# Reading a nanobody interface on a probable Fe(2+)-trafficking protein

The target is a probable Fe(2+)-trafficking protein from Pseudomonadota, and the binder is a nanobody. All structures and all gains, losses and neutral results described here are computed estimates, not measurements, and whether any of these designs really binds is unknown.

Target sequence: MSRTVFCRKHQQELEGLERPPFPGPAGEDVFNNISRQAWDEWTAHQTRLINEKRLNTMDKEARKYLTEQRTKFLSGDDYDKAEGYVPEKN

Starting nanobody sequence: QVQLQESGGGLVQAGGSLRLSCAASGGIFRLYDMAWFRQAPGKAREFAAGISGADGSTDYEDSVKGRFTISRDNAKNTMYLQMNSLKPEDTAVYYCAAGTSIDTPDLGYEGAYNYWGKGTQVTVSS

Co-folded model of the target and the binder:
């Protein structure tokens, strides 16, 4: 699918996702406002955070932490860094 | 990035068995929810079986329950799909998929999977 969205993270028109990455209003927000590029960058970052902090994704505190980090990452706010990733803003 | 490579597809007669493998690289395998999706000619891709990275729980599409078994070997970074009692209706390209599902435990939601293999053809002759 070749739809485009105005990506909130990168502040330009870019290829969007084919469908919401998860159901509900937050998934719809990503679908409408976040590019495939930004989403892929986030999912790679999320995997690094889980690995480096040894998070158990069944744990409520871990899920809360990751959800907060996703919001910060996709909006361009300060977020926790992972080994091997350096955001441009720093 | 996670890379996924399927193998084990082929031609088999109805009633036969096949075992598909999905080798994963480039990430922490035990952290991913993984699934098999399949696409028959002219049809939408559909969920067949999934296995949770968090607790190893499994889910199956109703038409394959009792015939297909999904499993994973974290030491080998490989997921398997054992397909028994195969029917012509099982003919499809089978895709391996992986993702992290912190927002929903629904293994059958295609949108939750970020990484996909190229697929392996399974053909069941009558």
């Amino acid at each position: 699918m070749s739809r485009t969205v105005f990506c909130r993270k990168h502040q330009q028109e870019l290829e969007g996702l084919e469908r919401p990455p998860f159901p509900g209003p937050a998934g719809e927000d990503v679908f409408n406002n976040i590019s495939r590029q930004a989403w892929d960058e986030w999912t790679a970052h999320q995997t690094r955070l889980i690995n480096e902090k040894r998070l158990n994704t069944m744990d409520k505190e871990a899920r809360k932490y990751l959800t907060e980090q996703r919001t910060k990452f996709l909006s361009g706010d300060d977020y926790d860094k992972a080994e091997g990733y350096v955001p441009e803003k720093n | 990035q996670v890379q996924l490579q399927e193998s084990g597809g082929g031609l088999v007669q109805a009633g036969g068995s096949l075992r598909l493998s999905c080798a994963a690289s480039g990430g922490i395998f035990r952290l991913y929810d993984m699934a098999w999706f399949r696409q028959a000619p002219g049809k939408a891709r559909e969920f067949a079986a999934g296995i949770s990275g968090a607790d190893g729980s499994t889910d199956y599409e109703d038409s394959v329950k009792g015939r297909f078994t999904i499993s994973r070997d974290n030491a080998k970074n490989t997921m398997y799909l054992q397909m028994n009692s195969l029917k012509p209706e099982d003919t499809a390209v089978y895709y391996c998929a992986a993702g992290t599902s912190i927002d929903t435990p629904d293994l059958g939601y295609e949108g939750a999977y970020n990484y996909w293999g190229k697929g392996t053809q399974v053909t069941v002759s009558s």

Residues are numbered sequentially along each chain as shown, so nanobody numbers do not follow an antibody scheme.

The site poses a mixed chemical problem. One part is a loop, R19 to P23, rich in proline and carrying the aromatic F22. Another is a helical surface where T43, Q46, T47 and N51 offer polar groups around the greasy I50. A third brings together L66, T67 and two arginines, R63 and R70, with T57 and M58 nearby. A binder has to cover hydrophobic patches without stranding the polar and charged groups between them.

The starting nanobody addresses this mostly with CDR1 and CDR3. In CDR1, I28 and L31 pack on the N51 region and Y32 hydrogen-bonds to T47. In CDR3, D103 forms a salt bridge with R70, E110 forms one with R19, I102 packs on T57 and L66, and Y109 covers the proline loop. CDR2 contributes A54, against M58. One awkward feature is framework R45, which sits close to R19 with the same charge.

## 1. Y109V

Y109 is in CDR3. Its side chain hydrogen-bonds to the backbone of the target's P20 and packs on P21, F22 and P23. The mutation replaces this large aromatic residue with a small aliphatic one.

The mutation is disfavored by the calculation, and the starting design remains the template. V109 is not placed reliably enough for its contacts to be read. A likely reason is that valine has neither the ring to cover the prolines and F22 nor a side-chain group that can hydrogen-bond.

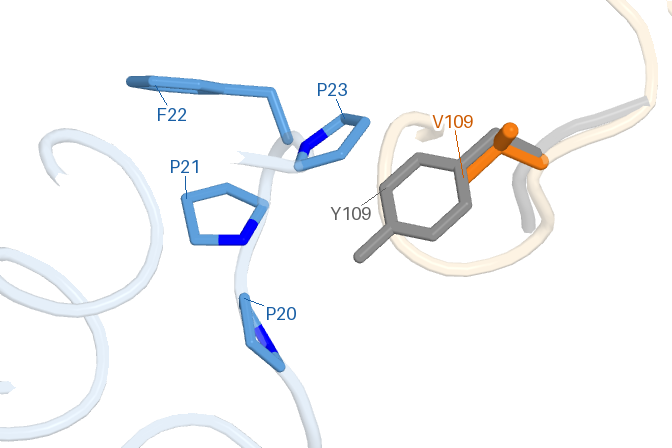
Close-up of Y109V laid onto the earlier design's pose, with the old side chain in gray, the new one in orange, and target residues P20, P21, F22 and P23 in blue. Here and below, any dashes link polar atoms that lie close in one sampled model; the text follows the consensus of the predictions, so the two can differ.

## 2. R30Y and T100L

This mutant carries two mutations. R30, in CDR1, has no steady contact with the target. T100, in CDR3, hydrogen-bonds to the target's Q46.

Together they bring a large predicted gain, and the double mutant becomes the template. Y30 now hydrogen-bonds to N51, while L100 gives up the bond to Q46 and packs on I50 instead. Elsewhere, Y109 also packs on P20, and E110 packs on R19. The leucine plausibly suits I50 because both are hydrophobic, but the two mutations arrive together and their shares of the gain cannot be separated.

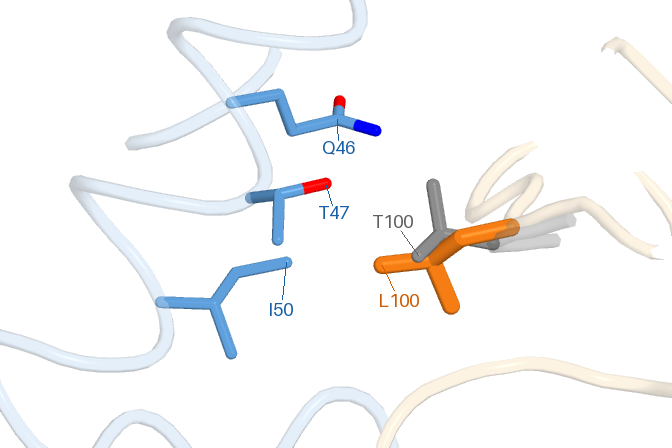
Close-up of T100L with target residues Q46, T47 and I50.

## 3. L31I

L31, in CDR1, packs on the target's I50 and N51. Isoleucine has the same size and greasiness, but it branches closer to the backbone.

The calculation favors this mutation, a plain gain, and L31I is carried forward in the template. I31 keeps I50 and N51 and adds T47. Nearby, I28 now packs on R48 as well, while Y32 loses its hydrogen bond to T47 but still packs there. Since size and polarity hardly change, the improvement probably comes from side-chain shape.

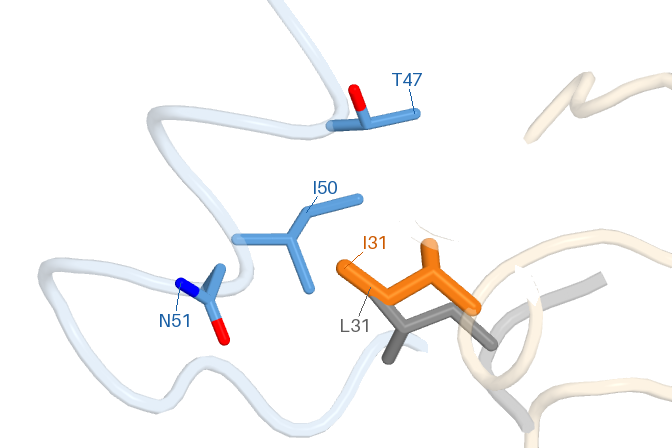
Close-up of L31I with target residues T47, I50 and N51.

## 4. G111E

G111 lies in CDR3, making only slight contact with R19, P20 and P21 on the target. Glutamate adds a long, negatively charged side chain beside an arginine.

A large predicted loss follows, and the template is unchanged. The model gives no trustworthy position for E111. Opposite charge near R19 might have been expected to help, so charge does not account for the result; the likelier problem is the bulk of a side chain where glycine has none.

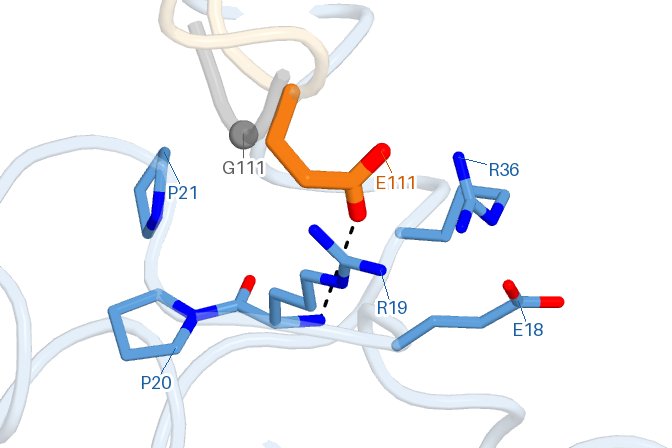
Close-up of G111E with target residues E18, R19, P20, P21 and R36.

## 5. S101M

S101 is a CDR3 residue with no steady contact to the target. Methionine is longer and much more hydrophobic.

The calculation sees essentially no difference, and the template stays as it is. M101 finds no lasting partner on the target either, and I28 stops packing on R48. The neutral result is consistent with a side chain that takes little part in the interface before or after the change.

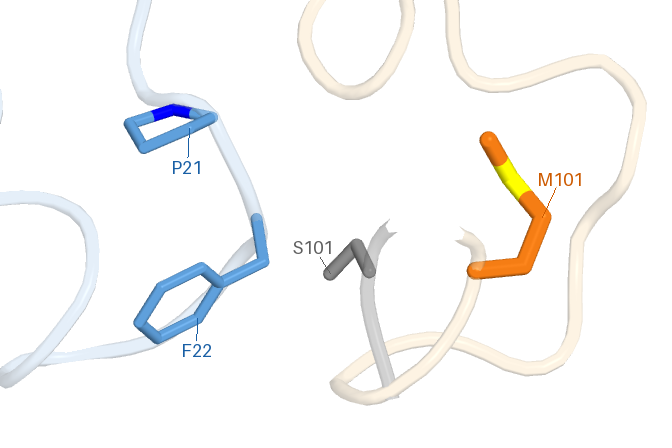
Close-up of S101M with target residues P21 and F22.

## 6. Y32T

In the template, Y32 of CDR1 packs on the target's T47. Threonine keeps a hydroxyl group but loses the aromatic ring.

This mutant is strongly disfavored, and the template keeps its tyrosine. T32 cannot be positioned with confidence, so no replacement contacts can be described. The loss probably reflects the missing ring, since a hydroxyl is still present.

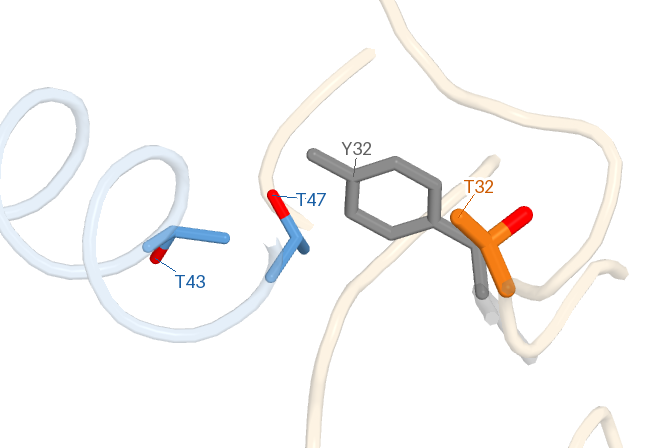
Close-up of Y32T laid onto the earlier design's pose, with target residues T43 and T47.

## 7. I28H and Y115L

Two mutations come together here. I28, in CDR1, packs on T47, R48 and N51 of the target. Y115, at the far end of CDR3, only grazes D40, T43 and A44.

The pair is predicted to cost a great deal, and neither mutation is kept. H28 retains only N51, and L115 has no steady contact. Y32 regains its hydrogen bond to T47, but N114 loses its own to T43. Swapping greasy isoleucine for polar histidine may weaken the packing in CDR1, although this mutant cannot show which change does the damage.

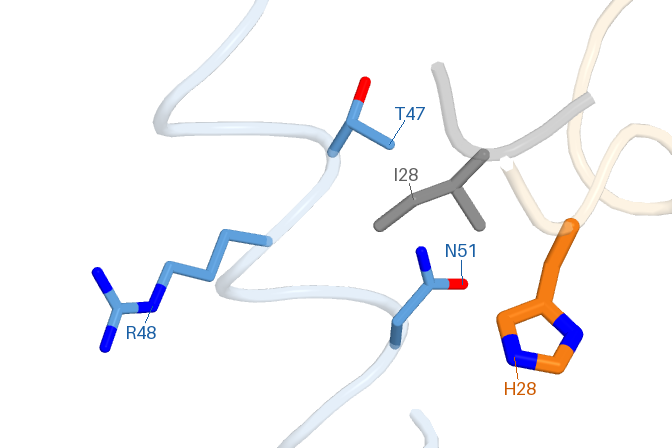
Close-up of I28H with target residues T47, R48 and N51.

## 8. Y109Q

The mutation returns to Y109, which in the template hydrogen-bonds to the backbone of P20 and packs on P20, P21, F22 and P23. Glutamine is polar and can still form hydrogen bonds, but it has no ring.

The predicted loss is large, so the template retains Y109. The model does not settle on a position for Q109. Hydrogen-bonding ability alone appears not to be enough; the aromatic surface is probably needed too.

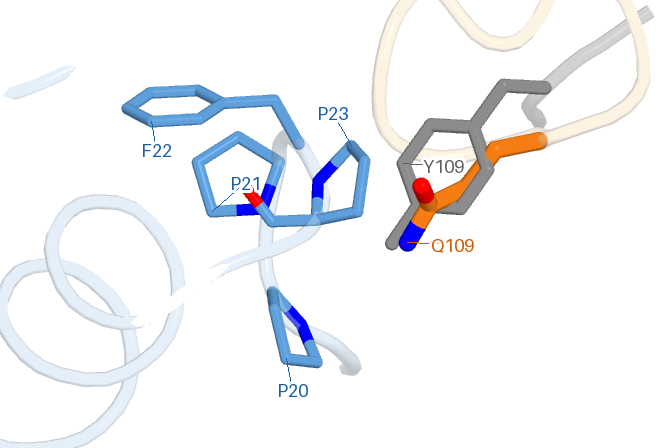
Close-up of Y109Q with target residues P20, P21, F22 and P23.

## 9. Y109M

Methionine tests the opposite substitution at the same contacts with P20 to P23: it is hydrophobic and flexible, but not aromatic, and it lacks tyrosine's hydroxyl.

This too is heavily disfavored, and the template does not change. M109 has no dependable placement. Greasiness without the ring and hydroxyl seems a poor substitute on this loop.

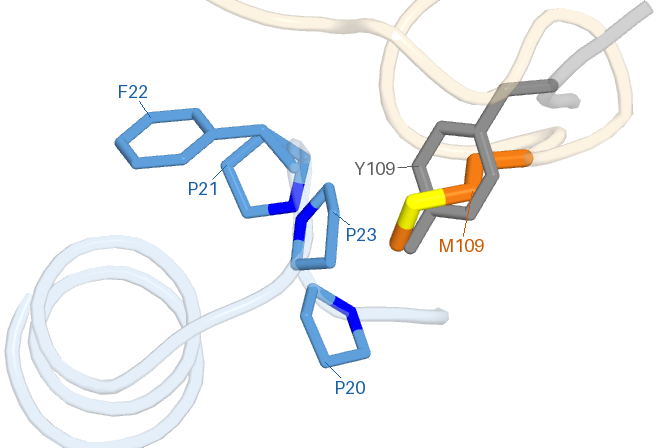
Close-up of Y109M with target residues P20, P21, F22 and P23.

## 10. Y32R and G111P

This mutant combines a CDR1 mutation with one in CDR3. Y32 packs on the target's T47, and G111 makes slight contact with R19, P20 and P21.

The calculation puts the double mutant far below the template, which stands. The whole binding pose shifts. R32 has only a marginal contact with T57, while P111 packs on R19. The backbones of G27 and L100 gain hydrogen bonds to N51 and Q46, and I102 reaches T67. Against that, Y30 loses its bond to N51, I28 leaves R48 and I31 leaves T47. Losing the aromatic ring at position 32 may contribute, but the two mutations cannot be untangled.

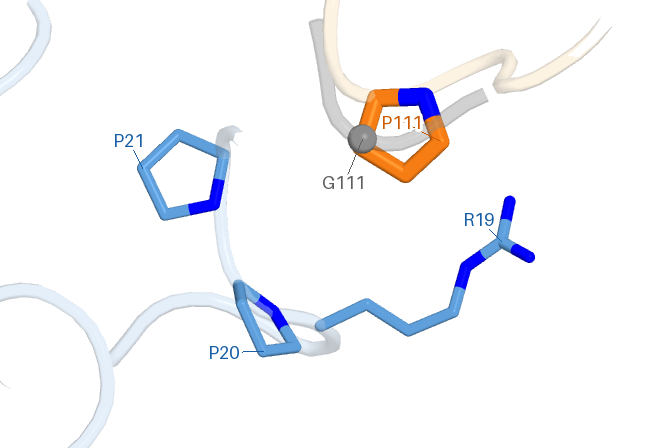
Close-up of G111P with target residues R19, P20 and P21.

## 11. T104P

T104, in CDR3, packs on P23 in the target's proline loop. Proline is similar in size but more rigid, and it has no hydroxyl.

The mutation is disfavored, a plain loss, and T104 remains in the template. P104 has no steady contact with the target. Y32 regains its hydrogen bond to T47, while I28 loses R48. Proline's rigidity may keep this part of CDR3 from settling against P23.

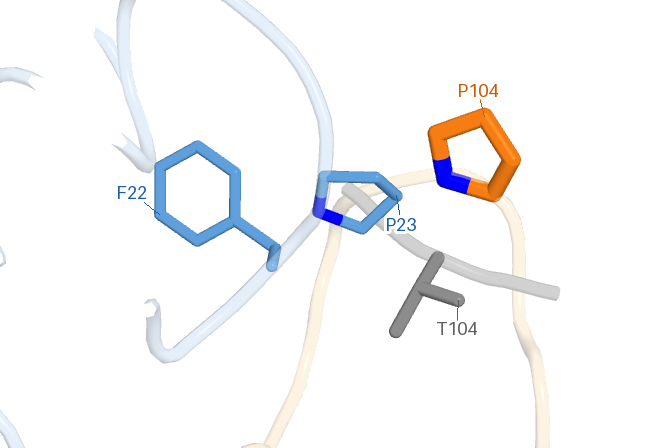
Close-up of T104P with target residues F22 and P23.

## 12. G111L and Y115V

Both mutations are in CDR3. G111 touches R19, P20 and P21 lightly, and Y115 does much the same with D40, T43 and A44.

A large loss is predicted for the pair, leaving the template as before. Neither L111 nor V115 has a reliable position. Added bulk at 111 is a reasonable suspect, but the accompanying change at 115 prevents a firm assignment.

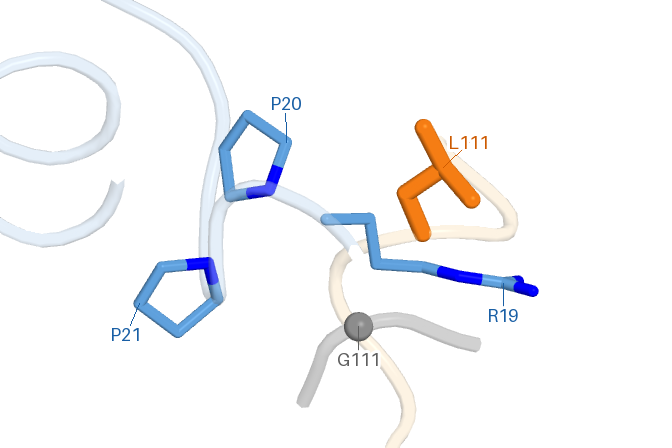
Close-up of G111L with target residues R19, P20 and P21.

## 13. T104W and Y109L

Here the large aromatic residue moves along CDR3: T104, which packs on P23, becomes tryptophan, while Y109, which covers P20 to P23 and bonds to the backbone of P20, becomes leucine.

The calculation strongly disfavors the exchange, and the template is retained. Neither new side chain is placed with confidence. An aromatic group at 104 apparently does not make up for losing the one at 109, though the separate effect of T104W remains unknown.

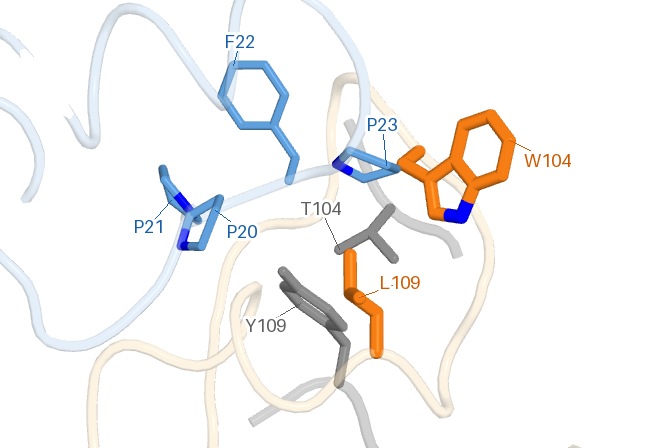
Close-up of T104W and Y109L with target residues P20, P21, F22 and P23.

## 14. G111V

Valine is a compact, uncharged test of G111, the CDR3 glycine lightly touching R19, P20 and P21.

Even so, the predicted loss is large, and the template keeps glycine. V111 has no well-defined placement. With neither charge nor great length to blame, the likely difficulty is having a side chain here at all.

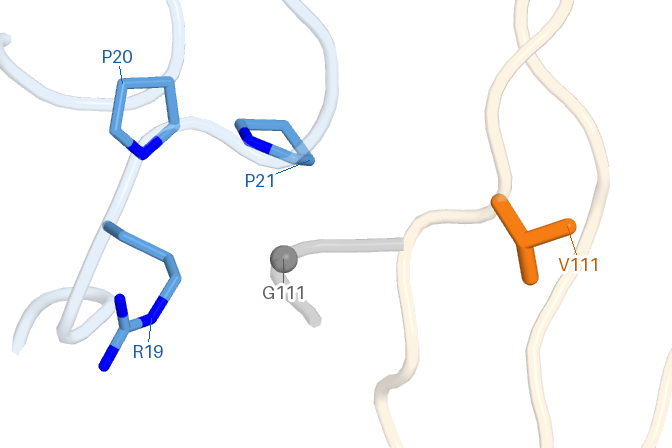
Close-up of G111V laid onto the earlier design's pose, with target residues R19, P20 and P21.

## 15. P105D

P105 is a CDR3 residue with no steady contact to the target. Aspartate replaces its rigid ring with a short, negatively charged side chain.

The mutation is favored by the calculation, a plain gain, and P105D joins the template. D105 forms a salt bridge with the target's R63. I102 also gains a hydrogen bond from its backbone to R63 and packs on T67. Opposite charges offer a simple likely reason: the new acid gives R63 a partner.

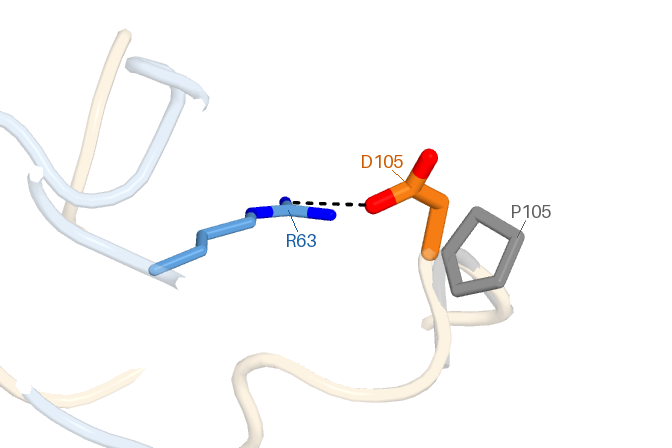
Close-up of P105D with target residue R63.

## 16. Y30L

Y30, in CDR1, hydrogen-bonds to the target's N51. Leucine is hydrophobic, and its side chain cannot form that bond.

A plain loss is predicted, and Y30 stays in the template. L30 has no steady contact. Y32 regains its hydrogen bond to T47, but I31 no longer packs on N51 and I102 loses its backbone bond to R63. The simplest inference is that polar N51 is left without its partner.

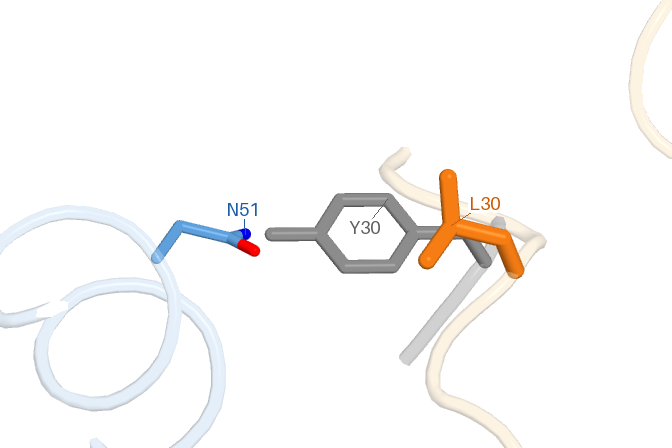
Close-up of Y30L with target residue N51.

## 17. Y30H and I31Y

These neighboring CDR1 mutations change both Y30, which hydrogen-bonds to N51, and I31, which packs on T47, I50 and N51.

The pair is disfavored, again a plain loss, and the template is kept. H30 has no steady contact. Y31 packs on I50 and N51 and takes up a hydrogen bond to N51, but it gives up T47. L100 gains packing on T47, while I102 loses T67. Moving the N51 bond from position 30 to 31 does not preserve the predicted affinity; the larger tyrosine may fit less well at 31, but the effects are not separated.

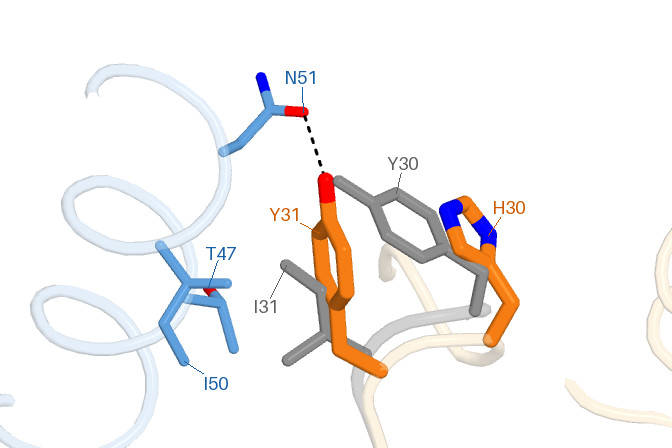
Close-up of Y30H and I31Y with target residues T47, I50 and N51.

## 18. I31L

This mutation puts leucine back at position 31, where I31 packs on T47, I50 and N51.

The calculation disfavors it, a plain loss, so isoleucine remains. L31 holds T47 and I50 but loses N51, and I102 loses both its backbone bond to R63 and its packing on T67. As leucine and isoleucine match in size and polarity, side-chain shape is again the likely difference.

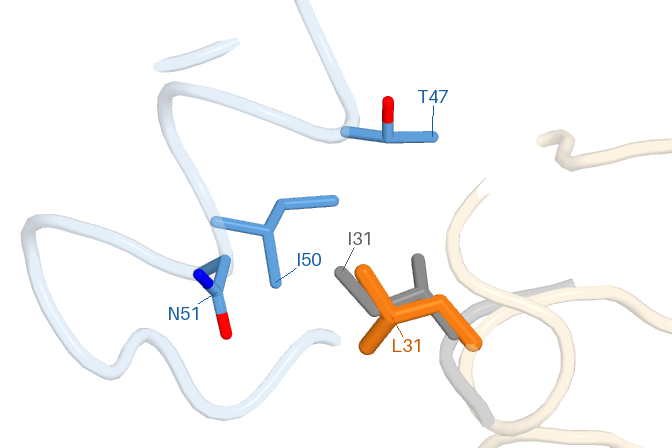
Close-up of I31L with target residues T47, I50 and N51.

## The best design and what this target wants

The best design is the template after P105D. It carries R30Y, L31I, T100L and P105D, and it is predicted to be far better than the starting nanobody.

Final nanobody sequence: QVQLQESGGGLVQAGGSLRLSCAASGGIFYIYDMAWFRQAPGKAREFAAGISGADGSTDYEDSVKGRFTISRDNAKNTMYLQMNSLKPEDTAVYYCAAGLSIDTDDLGYEGAYNYWGKGTQVTVSS

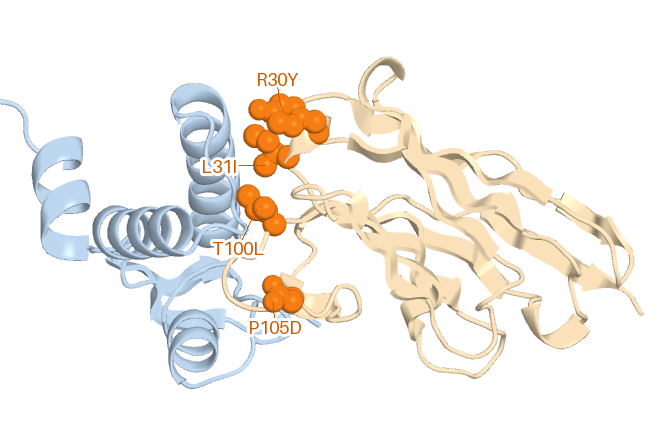
The whole final complex, with the target in pale blue, the binder in pale orange, and the side chains that differ from the start shown as orange spheres.

For the proline loop, the predictions favor tyrosine at 109. Valine, glutamine and methionine each fail there alone, and leucine fails alongside T104W. Position 111 is best left as glycine: glutamate and valine are each strongly disfavored, and the mutants with leucine or proline also lose, though each carries a second mutation. Threonine is preferred to proline at 104.

For the helical surface, the predictions favor an aromatic residue at 32, tyrosine at 30 to meet N51, and isoleucine at 31, which beats leucine in both directions of the exchange. Leucine at 100 gives I50 a hydrophobic neighbor, but its benefit was seen only together with R30Y. Positions 28 and 115 were changed only in combinations, so their preferences remain open.

For the arginines, acids are the natural match. D105 is supported by a predicted gain; D103 and E110 make salt bridges with R70 and R19 but were never varied. Charge does not excuse a poor fit, as G111E shows.

Finally, a single contact is a weak guide. The hydrogen bond from Y32 to T47 returns in several disfavored mutants and is absent from the best design. What the predictions favor is the whole arrangement: an aromatic residue on the proline loop, a well-shaped CDR1 against the helix, and acids facing arginines.